# Lab notebook: a minibinder for a methionine-rich, arginine-edged face

The target is a TfoX/Sxy family transcriptional regulator of competence genes from Verrucomicrobiales; the sequence used may be one domain of it. The site poses a mixed problem. Its strands offer a greasy surface of methionine, leucine and phenylalanine, which calls for nonpolar side chains that fit closely. Around that surface sit many arginines and lysines, which favor acidic partners, along with an occasional acid that does not.

Target: MTEDAALADRVADHFTVRAVAFETLKMMGGICFMIRGKMCVGVTRNRLMVRLDPALGDAPLARPGCVPMDLTGRRMKGFFFVHAEGHAEEEDLQGWLDLALEFNPRAKSAKSSKKAR

Starting minibinder: QEIDEDEIEVAYYWFYDLLARIRRVPPGDRRYARNILEKALEDARNFFAEIDADSEDARIIIESLEQEIRKYQ

Modelled complex:
Amino acid sequence: MTEDAALADRVADHFTVRAVAFETLKMMGGICFMIRGKMCVGVTRNRLMVRLDPALGDAPLARPGCVPMDLTGRRMKGFFFVHAEGHAEEEDLQGWLDLALEFNPRAKSAKSSKKAR
Amino acid sequence: QEIDEDEIEVAYYWFYDLLARIRRVPPGDRRYARNILEKALEDARNFFAEIDADSEDARIIIESLEQEIRKYQ
Repeated sequence: MTEDAALADRVADHFTVRAVAFETLKMMGGICFMIRGKMCVGVTRNRLMVRLDPALGDAPLARPGCVPMDLTGRRMKGFFFVHAEGHAEEEDLQGWLDLALEFNPRAKSAKSSKKAR
Repeated sequence: QEIDEDEIEVAYYWFYDLLARIRRVPPGDRRYARNILEKALEDARNFFAEIDADSEDARIIIESLEQEIRKYQ
């Protein structure tokens, strides 16, 4: 079992325990967990990608293993990677997942936003 | 930028991240690089279809993957 498959299983287990309906989609070398059509978290190269409330600002960076996601030098607000030290313990992983679950109902969807024209 | 990011921005991130990884594959492993890109293309098509993203950005990413694959004939 690859590291990403193992991490994805841990994510799925948590969502199952929380009775959250989700689907997984492959995305260019990663695994994306979709909740009601919106990306919630992702797994790639043993990192957890989390989609959090942008109002949190930089507060998540204070936690171990958390780094910002940047796209071509531009900060992706609300998006972070959590490296292995930040998700190795189940309590820490579950804390990240719960933060992402809390934001998900308010998250914007590419389908509903019509951002691409 | 100031606007909430969505699945399209994530797709661009993973596309550029994938390209950076492909550029580090040794020249003797061209078939390996091509296989990764072909899998990524299949995944991208499925992803954009599932989220119903009929957009210019989705087409750009798909076409860029197709062009990249041609480099590894």

The structures here are models, and computation alone, not experiment, decides whether a mutation is said to strengthen, weaken or preserve binding.

The starting design is a three-helix protein. Helix 1 lays Val10 and Trp14 over the target's methionines, while Glu7 pairs with the target's Arg51 and Asp17 with its Arg45. Helix 2 adds Phe47, which rests among the target's Leu25, Met27, Cys32 and Met39. This design is the first template.

## Helix 2 and the loop before helix 1

Trial 1 is the mutation E50Y, in helix 2. It ranks higher than the template in silico and becomes the new template. Glu50 touches the target's Leu25 but also sits close to Glu23, a like charge. Tyr50 hydrogen-bonds to Glu23 and packs on Glu23, Leu25, Met34 and Gly37. Replacing a repelling acid with a neutral aromatic that has a polar group probably accounts for the gain.

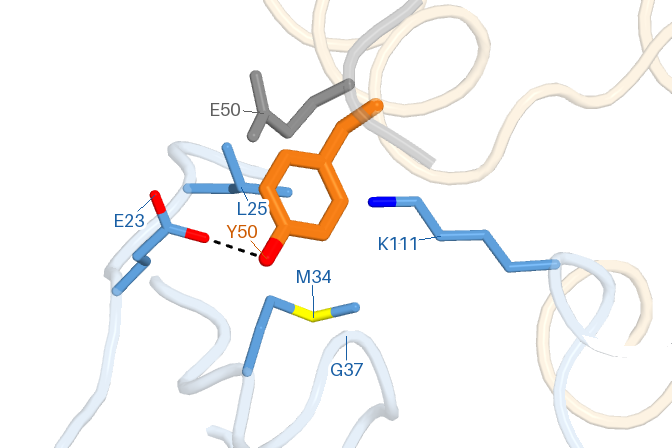
E50Y, with the old side chain in gray, the new one in orange and the target's Glu23, Leu25, Met34, Gly37 and Lys111 in blue. Only one of the repeated predictions is pictured each time, with dashes for its possible hydrogen bonds; the text goes by what most predictions agree on, which may be fewer bonds.

Trial 2 is A44W, also in helix 2. It underperforms the template in silico, so Ala44 stays. The alanine rests on the target's Met28; the tryptophan reaches Met27 as well. Elsewhere, however, the binder's Val10 loses Met49 and its Trp14 loses Gly30. The likely reason is size: the large ring seems to disturb neighbors that were already well placed.

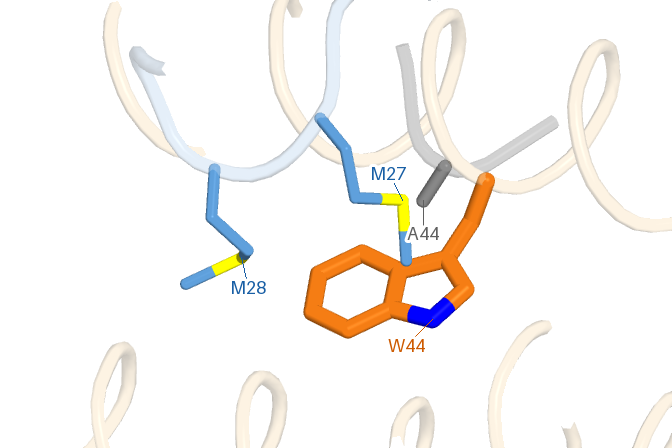
A44W beside the target's Met27 and Met28.

Trial 3 is I3D, in the loop before helix 1. It ranks about level with the template, which is kept. Neither Ile3 nor Asp3 holds a steady contact with the target, so there is little here for the change to gain or lose.

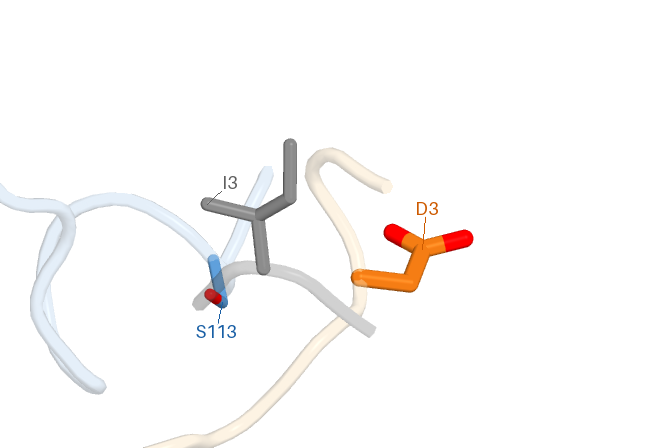
I3D near the target's Ser113, with the old binder laid onto the new pose.

Trial 4 is A40I, in helix 2. It is predicted to bind much more weakly, and the template stands. Both the alanine and the isoleucine pack on the target's Met28, and the modelled contacts even grow elsewhere, with Glu9 reaching Met76 and Ile51 reaching Ala110. The contacts therefore do not explain the large drop, though the added bulk may fit poorly.

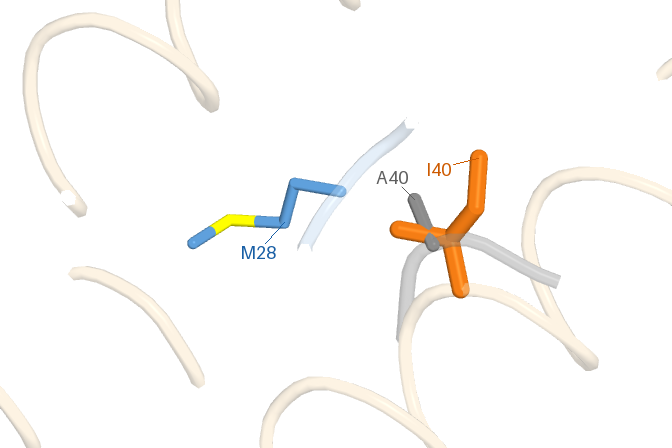
A40I against the target's Met28.

Trial 5 is D6N, back in the loop. Its rank is essentially unchanged, and the template keeps Asp6. The aspartate forms a salt bridge with the target's Arg51 and touches Phe79; the asparagine, without a charge, rests on Ala110 instead. Since Glu7 also pairs with Arg51, the charge at position 6 may be partly redundant.

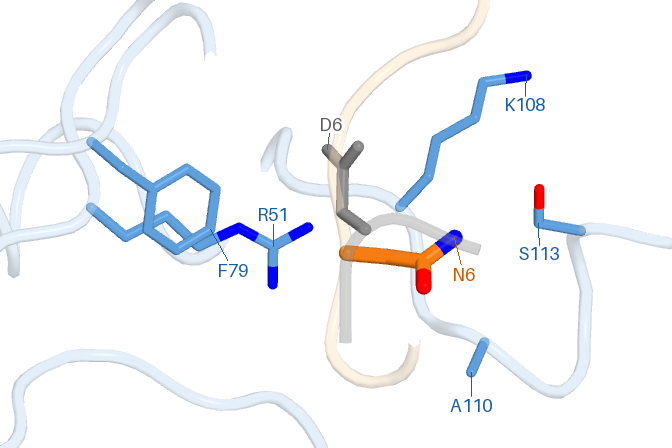
D6N with the target's Arg51, Phe79, Lys108, Ala110 and Ser113.

Trial 6 is I51V, at the end of helix 2. It comes out even with the template, which is not replaced. Ile51 only grazes the target's Met34, Ala110 and Lys111, and Val51 makes similarly faint contact with Met34 and Lys111. Trimming a nonpolar side chain slightly at such a loose contact would be expected to matter little.

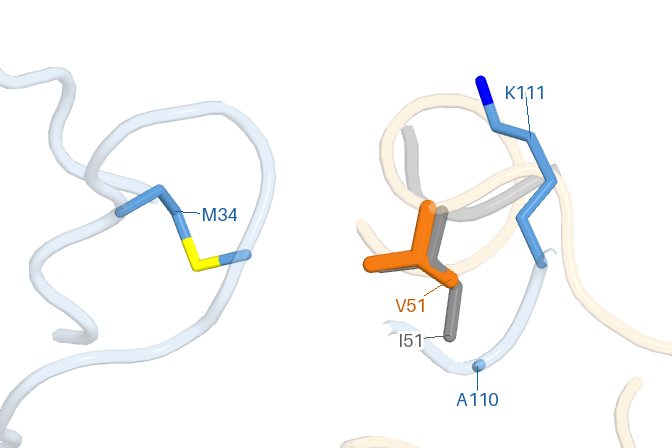
I51V near the target's Met34, Ala110 and Lys111.

## Along helix 1

Trial 7 is E7D, at the start of helix 1. No real difference from the template is predicted, and Glu7 is retained. The shorter aspartate gives up its packing on the target's Met39 and Ser109, but it keeps both the salt bridge with Arg51 and the hydrogen bond to the backbone of Met39. Keeping those polar contacts plausibly offsets the lost packing.

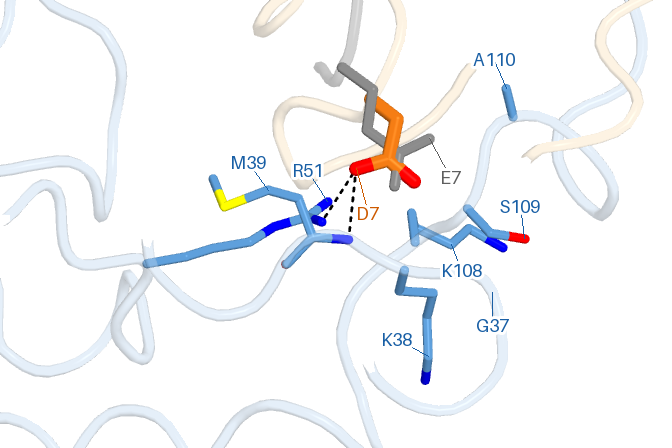
E7D among the target's Gly37, Lys38, Met39, Arg51, Lys108, Ser109 and Ala110.

Trial 8 joins two helix 1 mutations, E9T and D17N. The pair ranks about the same as the template, and neither is carried forward. Glu9 packs on the target's Leu71 and pairs with Arg74; Thr9 packs on Met76. Asp17 bridges Arg45 and Arg47, whereas Asn17 has no steady contact. Both acids thus lose their salt bridges at no predicted net cost, perhaps because charge pairs at an exposed edge contribute little.

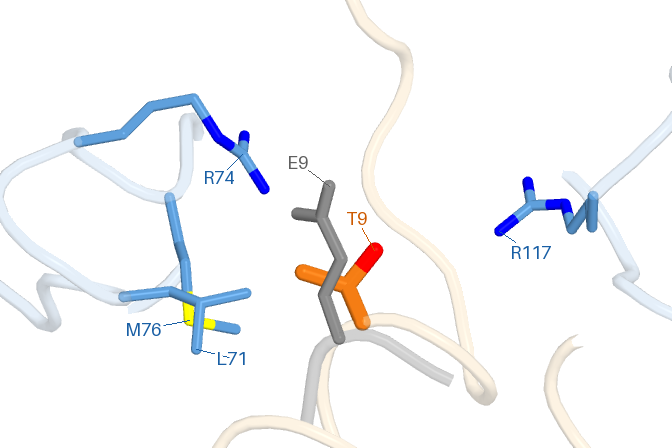
E9T with the target's Leu71, Arg74, Met76 and Arg117.

Trial 9 combines I3D with E7Q. The double mutant neither gains nor loses appreciably in silico, so the template remains. Position 3 again has no steady contact. Gln7 loses the salt bridge with the target's Arg51, yet still packs on Met39 and hydrogen-bonds to its backbone, which may be enough to hold this spot.

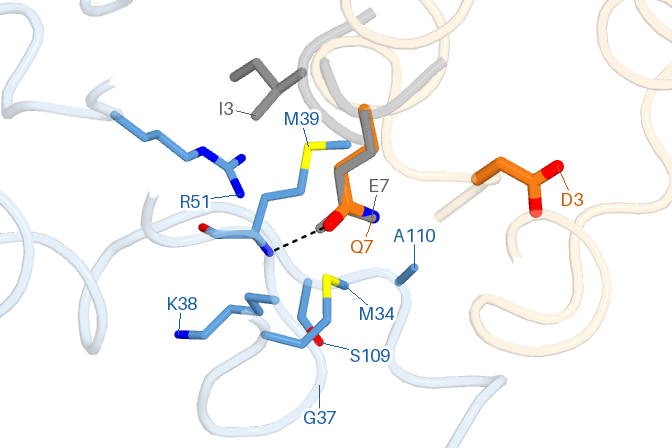
E7Q and I3D, with the target's Met34, Gly37, Lys38, Met39, Arg51, Ser109 and Ala110.

Trial 10 is Y13V, in the middle of helix 1. It outperforms the template in silico and is carried forward alongside E50Y. Tyr13 packs on the target's Met69, Asp70, Met76 and Phe81. Val13 leaves the acidic Asp70 and lies on Met69, Leu71 and Phe81, all nonpolar. A small, fully nonpolar side chain probably suits this patch better.

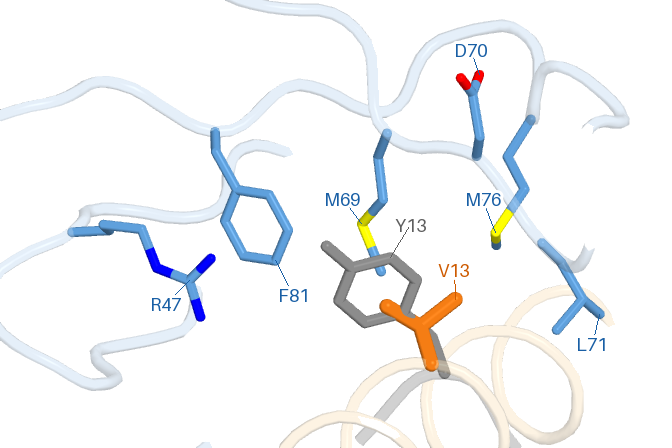
Y13V with the target's Arg47, Met69, Asp70, Leu71, Met76 and Phe81.

Trial 11 is L18Y, one turn or so further along helix 1. It is expected to hurt binding badly, and Leu18 stays in the template. The leucine packs on the target's Met28; the tyrosine keeps that contact and adds Gly29. Meanwhile Trp14 loses Met28 and Ala11 loses Met27. Tyrosine's larger size may push these neighbors aside, although the contacts alone hardly account for so large a fall.

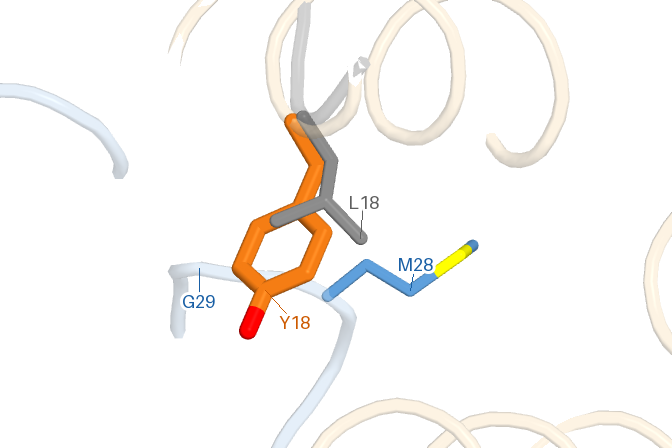
L18Y beside the target's Met28 and Gly29.

Trial 12 pairs V10F in helix 1 with Y50W in helix 2. Together they rank far lower than the template, which is unchanged. Phe10 still packs on the target's Met39, Met49 and Phe79, trading Met69 for Cys32. Trp50 keeps the packing of Tyr50 but loses its hydrogen bond to Glu23 and the backbone hydrogen bond to Lys111. Those losses may contribute, but the trial cannot divide the blame between the two mutations.

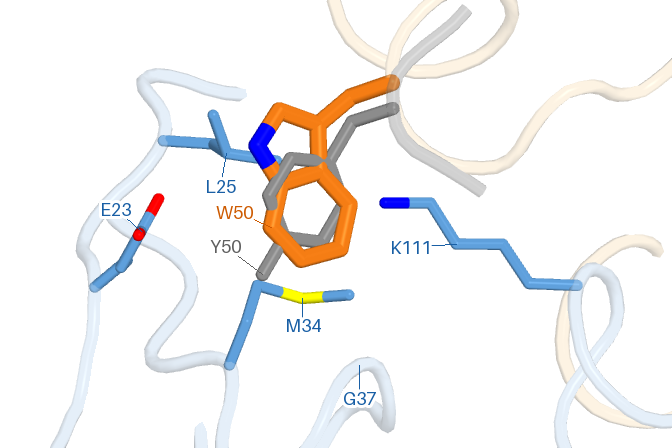
Y50W with the target's Glu23, Leu25, Met34, Gly37 and Lys111.

## Glu7, the end of helix 2 and the leading loop

Trial 13 repeats E7D, now on the template that carries Val13. This time it ranks lower, and Glu7 is kept. In this template Glu7 pairs with the target's Arg51, hydrogen-bonds to the backbones of Met39 and Ala110, and packs on Met39 and Ser109. Asp7 is left with only fleeting contact with these residues. The shorter side chain probably falls short here, whereas in trial 7 it held its polar contacts.

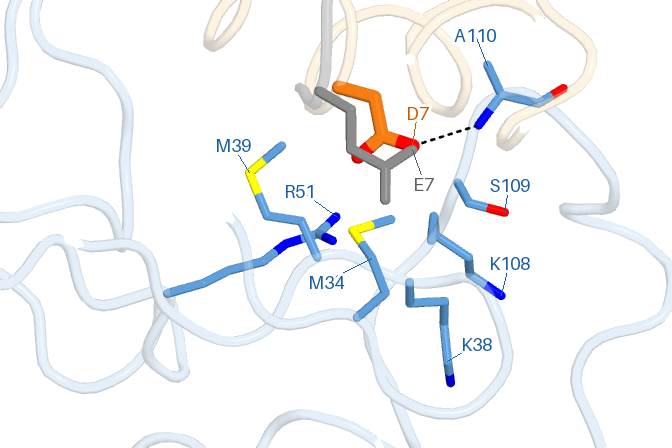
E7D on the newer template, with the target's Met34, Lys38, Met39, Arg51, Lys108, Ser109 and Ala110.

Trial 14 is E7F. It is predicted to bind more weakly than the template, so Glu7 remains. Phe7 packs on the target's Met34, Met39 and Ala110, but the salt bridge with Arg51 and the hydrogen bonds to the Met39 and Ala110 backbones disappear. Nonpolar packing apparently does not repay the lost polar contacts.

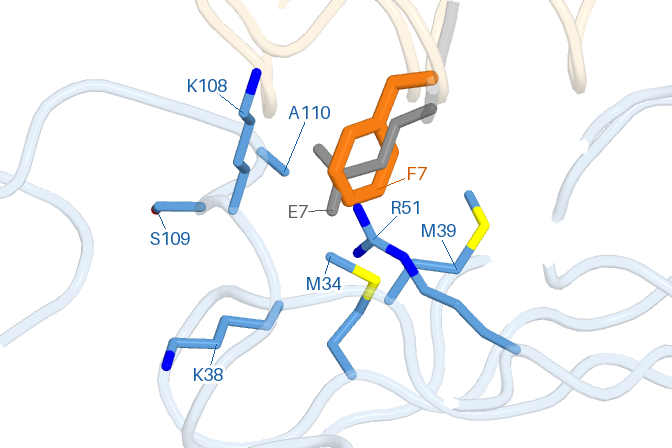
E7F with the target's Met34, Lys38, Met39, Arg51, Lys108, Ser109 and Ala110.

Trial 15 combines E5D in the leading loop with I51P at the end of helix 2. The result is a near tie, and the template is not changed. Neither Glu5 nor Asp5 has a steady contact in these models. Ile51 packs on the target's Ala110, a contact that Pro51 loses. That small nonpolar contact seems to be worth little.

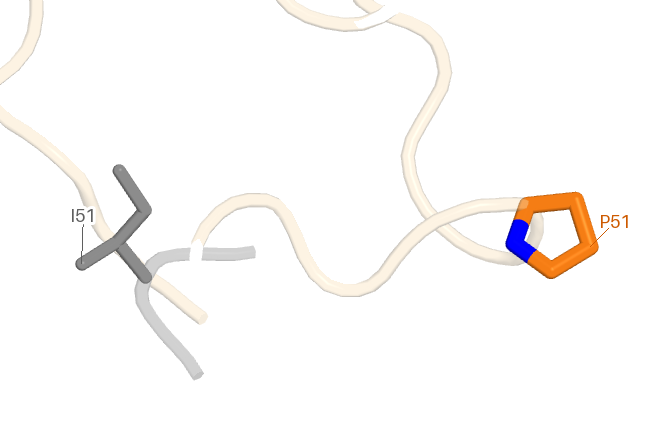
I51P, with the old binder laid onto the new pose and no target residue close enough to be drawn.

Trial 16 is F47Q, in helix 2. It is expected to hurt severely, and Phe47 stays. The phenylalanine packs on the target's Leu25, Met27, Met34 and Met39. With glutamine, the model no longer places the binder reliably, so there are no new contacts to interpret. Putting a polar side chain into so greasy a pocket is the likely fault.

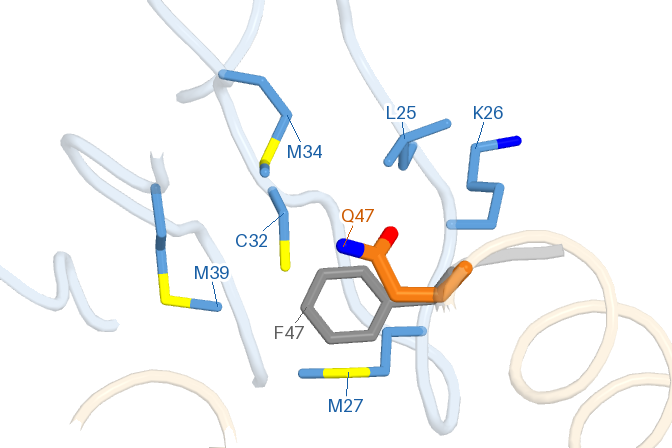
F47Q laid onto the earlier design's pose, with the target's Leu25, Lys26, Met27, Cys32, Met34 and Met39.

Trial 17 is E7R. It underperforms in silico, leaving the template as it was. Every steady contact of Glu7 vanishes, and Arg7 replaces none of them. Reversing the charge beside the target's Arg51 would be expected to cause repulsion.

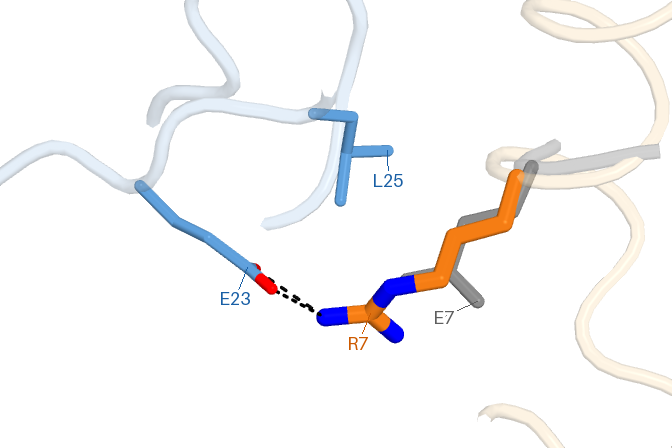
E7R, with the old binder laid onto the new pose and the target's Glu23 and Leu25 shown.

Trial 18 changes two adjacent loop residues, E5A and D6E. The pair ranks higher than the template and replaces it. Glu5 has no steady contact, while Ala5 packs on the target's Met76 and Phe79. Asp6 gives up its salt bridge with Arg51 and its contact with Phe79; Glu6 packs on Lys108 and Ser109. The small nonpolar alanine may suit its greasy neighbors, but the two mutations are not separated, so neither can claim the gain.

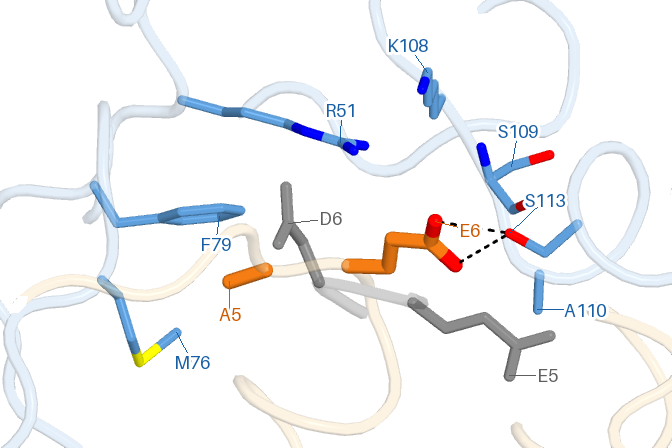
D6E and E5A with the target's Arg51, Met76, Phe79, Lys108, Ser109, Ala110 and Ser113.

The overall best design is the one from trial 18, carrying E5A, D6E, Y13V and E50Y. It ranks far above the starting design in silico.

Final design: QEIDAEEIEVAYVWFYDLLARIRRVPPGDRRYARNILEKALEDARNFFAYIDADSEDARIIIESLEQEIRKYQ

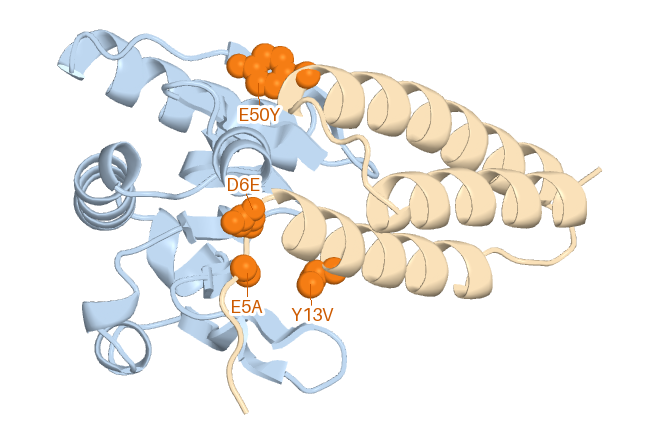
The whole final complex, with the target in pale blue, the binder in pale orange and the side chains that differ from the start as orange spheres.

## What this target wants from a binder

The predictions favor a nonpolar core bordered by a few well-chosen polar contacts. Phe47 looks central: it fills a pocket of leucine and methionine, and the polar glutamine is strongly disfavored. Val10 and Trp14 also cover the methionines, but Trp14 is never mutated and V10F is tried only together with Y50W, so their exact requirements remain open. At position 13, valine is favored over tyrosine.

Position 50 favors tyrosine, which packs on the surface and hydrogen-bonds to the target's Glu23, over an acid facing that same residue. Position 7 favors glutamate. Its replacements hold level only where the hydrogen bond to the Met39 backbone survives, and rank lower where it is lost. The salt bridge with Arg51 seems less decisive, though the level result for glutamine comes with I3D and on an earlier template.

Near Met28, the predictions favor leaving the side chains as they are: alanine at 40 and 44, leucine at 18. The larger replacements tried there all rank lower, even when they keep their contact with Met28. Other positions look tolerant. Changes at 3 and 51 make little difference, and the acids at 9 and 17 can be replaced together without a predicted penalty. In the leading loop, alanine at 5 with glutamate at 6 is favored as a pair, with the share of each unknown.

The main things to avoid are polar groups in the greasy pocket, acids facing Glu23, positive charge beside Arg51, and extra bulk where a helix already sits close to Met28.